Interviewer: The target is a bacterial Fic family protein: NPSVQKLLDVLGDEELSTAQIMERLDLSHRPTFRKNYLNPALAQGVIEMTIPDKPNSRNQKYRRKQLDR

The starting nanobody, numbered sequentially, is: EVQLVESGGGLVQPGGSLRLSCAASGRTSSISAMAWYRQAPGKGRELVAGIEYDGYTEYADSVKGRFTISRDNAKNTLYLQMNSLRPEDTAVYYCVALEASGLPDGFDFYGGTGYWGQGTLVTVSS

Designer: Every structure and outcome here is a computed prediction, plausible but never measured.

Interviewer: Binder S30 has no steady contact, while Y56 lies against target R30 and P31 and hydrogen-bonds to R30's backbone. How does S30Y+Y56F affect binding strength?

Designer: Predicted strength decreases, and the binder cannot be placed reliably. Phenylalanine lacks the bonding hydroxyl, though either mutation could be responsible.

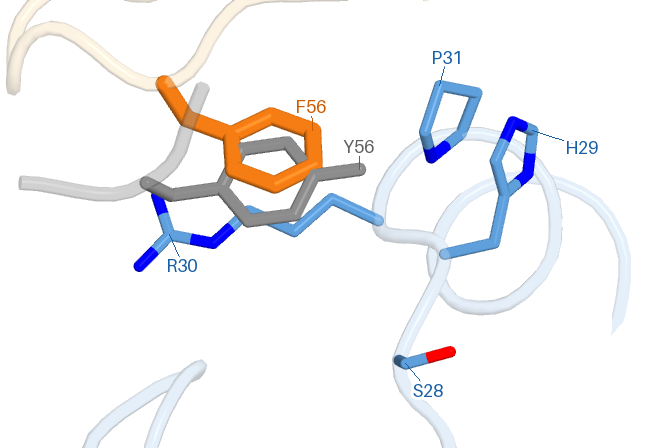
Y56F beside target S28, H29, R30 and P31, with the old side chain gray, the new orange and the target blue. These views use one predicted model apiece and draw its polar contacts as dashes; the discussion ignores those that don't recur across predictions.

Interviewer: Binder Y53 rests on target R58, D54 salt-bridges target R30, and A100 pairs backbones with target N56. What does Y53R+D54S+A100L do to affinity?

Designer: It lowers predicted affinity, leaving no dependable pose. A more positive CDR2 probably suits those arginines poorly.

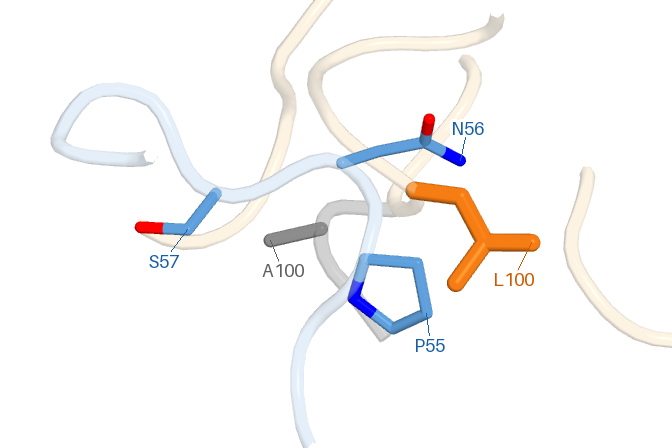
A100L overlaid on the earlier pose, near target P55, N56 and S57.

Interviewer: Binder T28, Y56 and A100 hydrogen-bond to target R58, R30 and N56, respectively. Is T28Q+Y56T+A100Q predicted to bind better?

Designer: No, worse, with uncertain placement. Threonine may be too small to replace the ring against target P31.

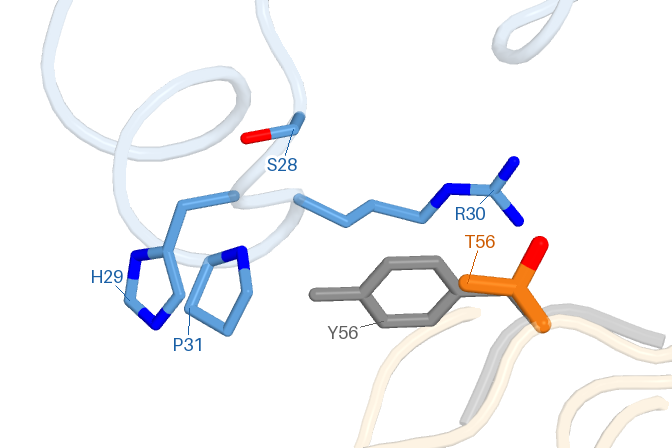
Y56T overlaid on the earlier pose, near target S28 through P31.

Interviewer: Binder S32 bonds to target N56's backbone, Y53 meets target R58, and S101 grazes target D53 through P55. What is the impact of S32D+Y53R+S101V?

Designer: Modelled binding weakens, and no clear pose emerges. Arginine facing arginine is one possible cause.

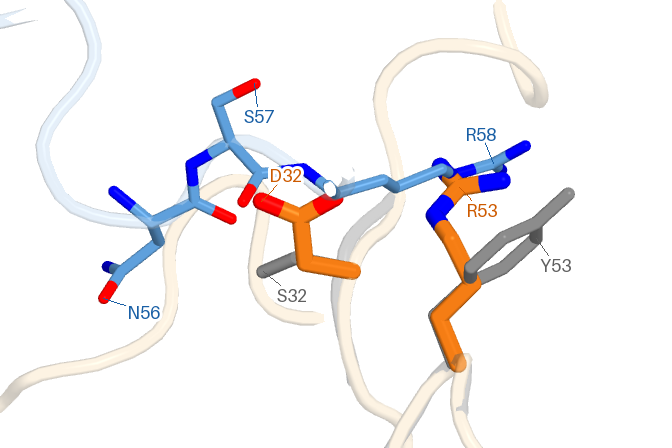
S32D+Y53R overlaid on the earlier pose, near target N56, S57 and R58.

Interviewer: The rings of binder Y53 and P104 sit against target R58 and P55. Tell me what Y53D+P104H does to affinity.

Designer: It lowers expected affinity, and the contacts become unreadable. Aspartate could attract arginine, but losing both original rings may outweigh that.

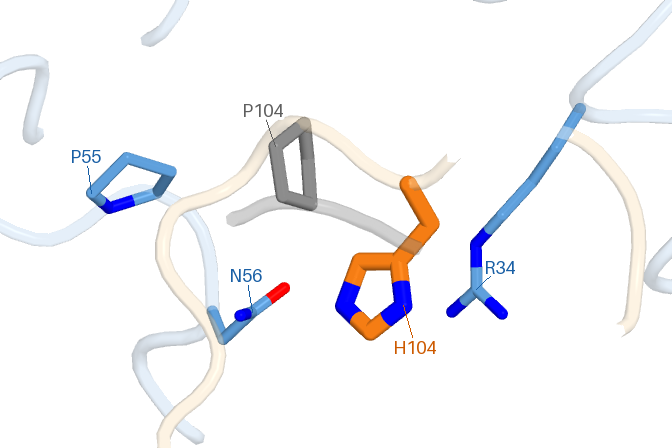
P104H overlaid on the earlier pose, near target R34, P55 and N56.

Interviewer: In CDR3, S101 skims target D53 through P55, and T113 has no stable partner. Is S101N+T113Y the better binder?

Designer: No, predicted comparable. Asparagine skims the same residues and tyrosine finds no partner, which may explain the tolerance. The start remains the best design so far.

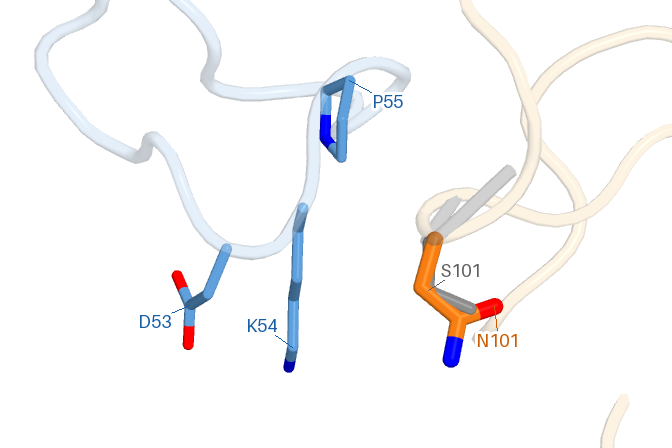
S101N beside target D53, K54 and P55.

Interviewer: Binder S30 is unengaged, E58 hydrogen-bonds to target H29, and L98 leans on target N56. How does S30W+E58K+L98N affect binding?

Designer: Predicted binding weakens, without a trustworthy pose. The charge reversal near target H29 and R30 is a suspect, but it isn't isolated.

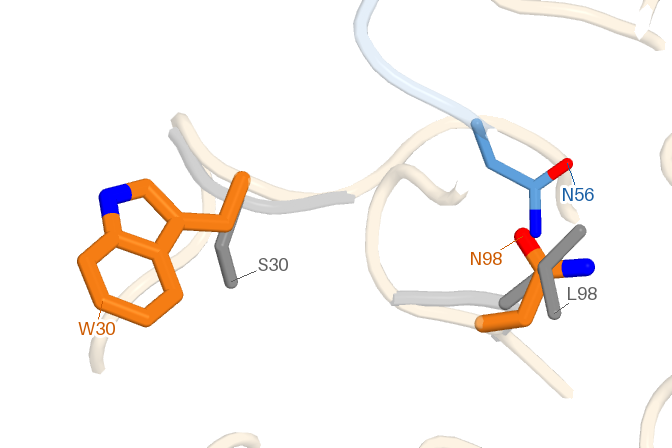
S30W+L98N overlaid on the earlier pose, with target N56.

Interviewer: Binder D54 pairs with target R30, and S101 brushes target D53 through P55. What does D54N+S101D do to affinity?

Designer: It lowers computed affinity and leaves the placement doubtful. Neutral asparagine cannot keep the salt bridge, and the new aspartate might repel target D53.

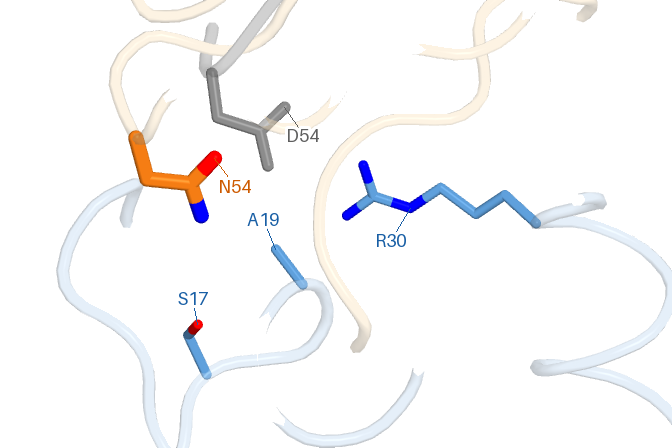
D54N beside target S17, A19 and R30.

Interviewer: In CDR3, A100 pairs backbones with target N56, while S101 and G102 lightly touch the target's D53 to N56 stretch. Is A100H+S101T+G102S predicted to bind better?

Designer: Yes, and it becomes the best design so far. H100 keeps the backbone bond and reaches target K54, while T101 stays peripheral. S102 makes two hydrogen bonds to target N56, one between backbones. Binder L103 gains contact with target P55, and P104 with target N56. A closer grip on this loop probably helps, though no single mutation can take the credit.

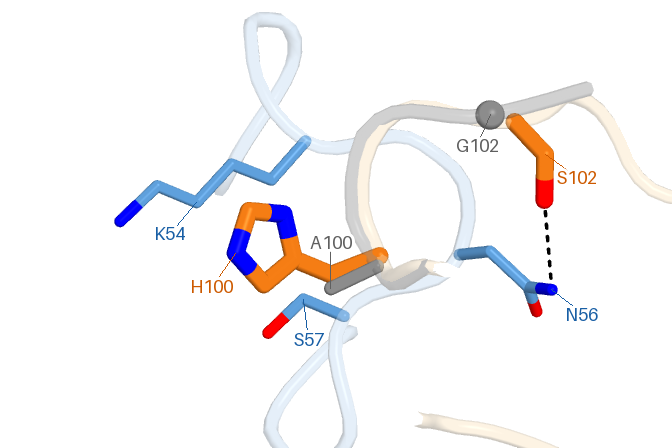
A100H+G102S beside target K54, N56 and S57.

Interviewer: Binder S32 nestles against target N56 and bonds to its backbone, while F109 has no steady contact. What is the impact of adding S32N+F109Y?

Designer: Predicted strength decreases. Y109 meets target R34 and bonds to target N56, but N32 keeps only its hydrogen bond. Binder T28 loses its bond to target R58, and P104 its packing. The larger residues may shift the fit.

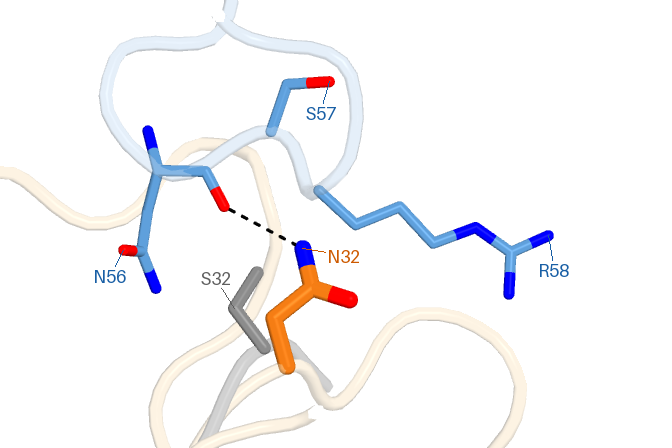
S32N beside target N56, S57 and R58.

Interviewer: Binder S30 still lacks a partner, and L98 now only grazes target N56. What does S30D+L98K do to affinity?

Designer: It raises predicted affinity, so both carry forward. The contacts don't explain why: neither residue gains any, and binder E52, E58 and L103 each lose one.

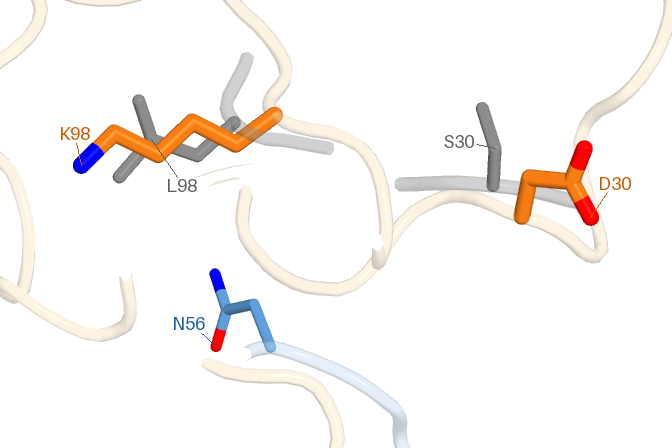
S30D+L98K, with target N56.

Interviewer: Binder S29's backbone bonds to target R58, and T101 skims target D53 through P55. Binder P104 covers target P55 and N56, its backbone bonding to target R34. Is S29Q+T101Y+P104Q better?

Designer: No, predicted far worse. Q29 and Y101 make only glancing contact, Q104 trades proline's contacts for a backbone bond to target N56, and S102 loses both bonds. Proline's rigidity may have been shaping CDR3.

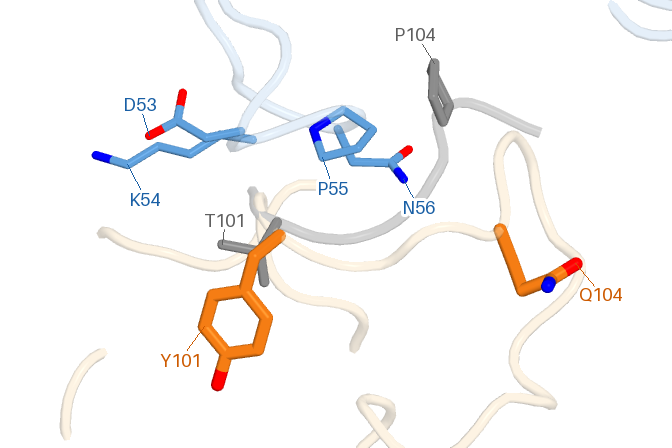
T101Y+P104Q near target D53 through N56, with the old binder overlaid on the new pose.

Interviewer: Binder S32 bonds to target N56's backbone, and T101 sits at that loop's edge. How does S32V+T101N affect binding?

Designer: Modelled binding weakens sharply. V32 still touches target N56 but loses the bond, N101 disengages, and binder T28 and S102 each lose a backbone bond. Together with S32N, this suggests position 32 needs to be both small and polar.

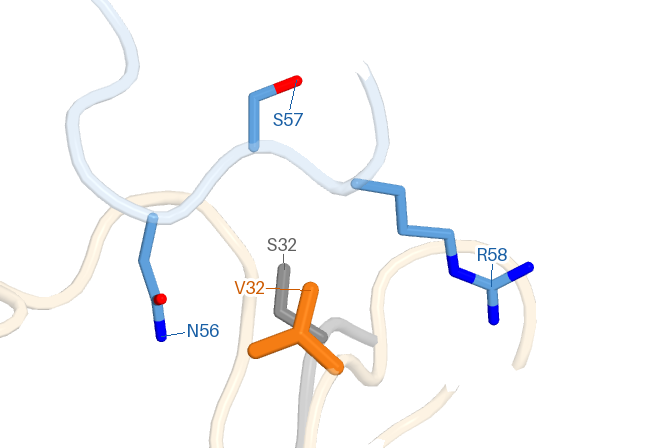
S32V beside target N56, S57 and R58.

Interviewer: Binder E99 brushes target N56, S102 bonds to it twice, and G106 grazes target R34. Tell me what E99A+S102Y+G106E does to affinity.

Designer: It greatly lowers predicted affinity. A99 stays marginal, E106 has no steady contact, and Y102 loses both bonds. Tyrosine is probably too bulky to let the backbones meet.

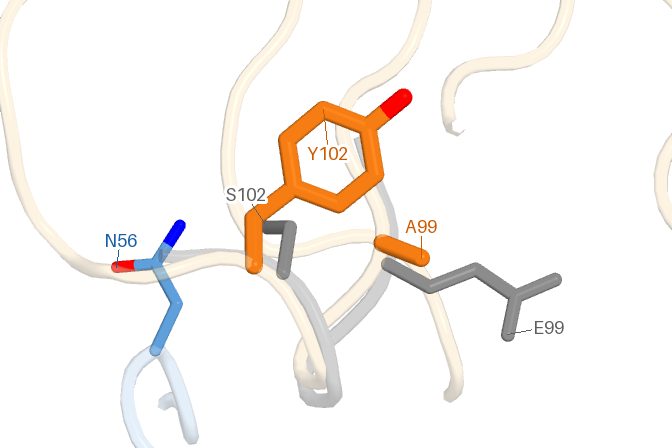
E99A+S102Y beside target N56.

Interviewer: Binder E52 salt-bridges target R30 and R34, while P104 contacts target R34, P55 and N56. Is E52Y+P104E predicted to bind better?

Designer: No, far worse, with no credible pose. Removing both the acid between two arginines and the proline plausibly undermines two anchors at once.

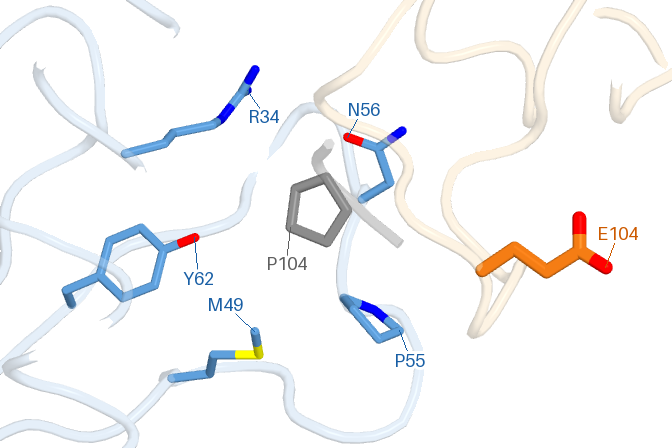
P104E overlaid on the earlier pose, near target R34, P55 and N56.

Interviewer: Binder H100 lies against target K54 and S57 and pairs backbones with target N56, while T113 is unengaged. What is the impact of H100A+T113K?

Designer: Predicted strength increases, making this the best design so far. The restored alanine keeps those contacts, so histidine's ring looks dispensable. K113 finds no steady partner and binder S29 loses its bond to target R58, so the contacts leave the gain unexplained.

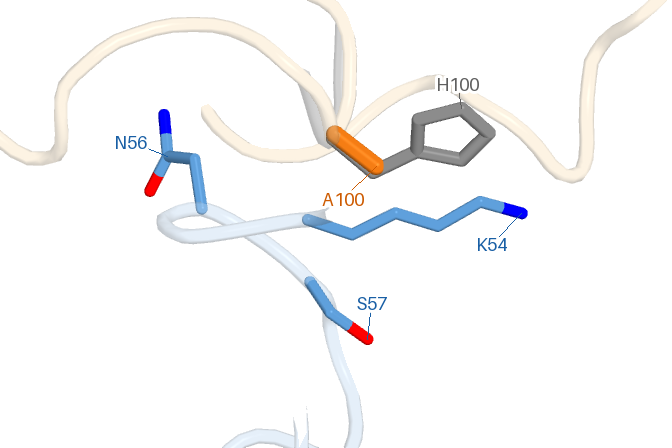
H100A beside target K54, N56 and S57.

Interviewer: Binder Y53 rests on target R58, and L103 skims target N56. What does Y53R+L103T do to affinity?

Designer: It lowers expected affinity steeply, and the pose is unresolved. Every design replacing Y53 fares worse, always alongside other mutations, which suggests that target R58 prefers an aromatic face to either charge.

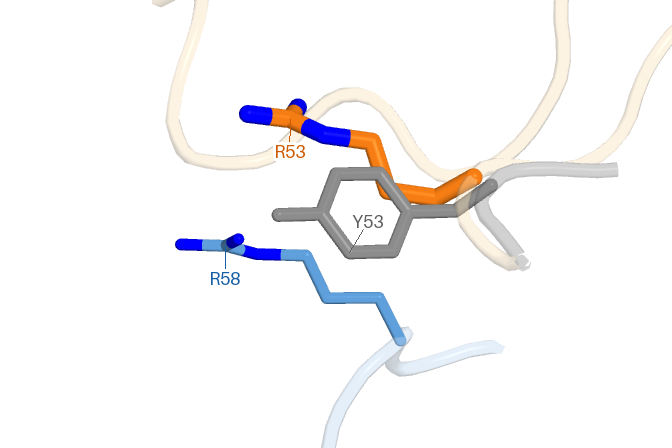
Y53R beside target R58.

Interviewer: Binder K98 and L103 lightly touch target N56, while S102 bonds to it twice. Is K98L+S102H+L103I the better binder?

Designer: No, predicted far worse. L98 stays marginal, I103 settles on target P55, and binder D30 salt-bridges target K54. However, H102 loses both bonds and P104 loses its bond to target R34. Bulk at 102 again looks costly.

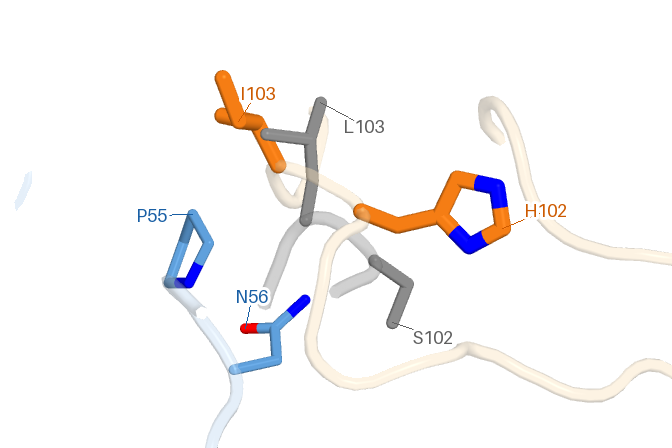
S102H+L103I beside target P55 and N56.

Interviewer: Which design is best overall?

Designer: The one carrying S30D+L98K+S101T+G102S+T113K. It is predicted to bind far better than the start, with moderate confidence in its interface: EVQLVESGGGLVQPGGSLRLSCAASGRTSDISAMAWYRQAPGKGRELVAGIEYDGYTEYADSVKGRFTISRDNAKNTLYLQMNSLRPEDTAVYYCVAKEATSLPDGFDFYGGKGYWGQGTLVTVSS

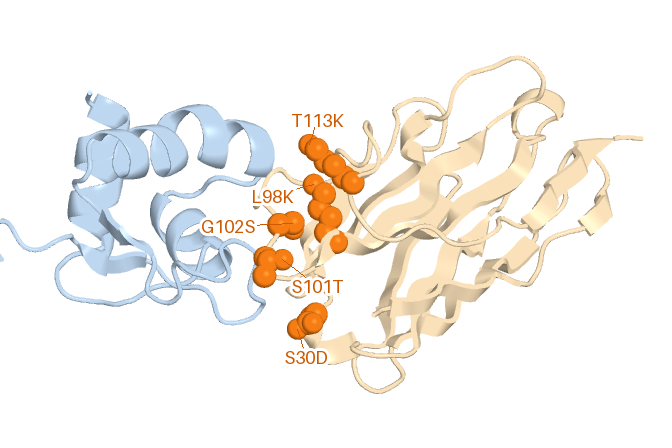
The final complex, with the target pale blue, the binder pale orange and side chains that differ from the start as orange spheres.

Interviewer: What does this target want from a binder?

Designer: The predictions favor an acidic, aromatic CDR2 facing the target's arginines. Binder E52 pairs with target R30 and R34, D54 and Y56 engage target R30, and Y53 covers target R58, which the backbones of binder T28 and I31 also hold.

Around target N56, they favor small residues that let the backbones approach: serine at binder positions 32 and 102 for hydrogen bonds, alanine sufficing at 100, and proline at 104 against target P55.

They disfavor making CDR2 more positive, removing its tyrosines, enlarging either serine or replacing the proline, although each of these lessons is inferred from mutations made in combination.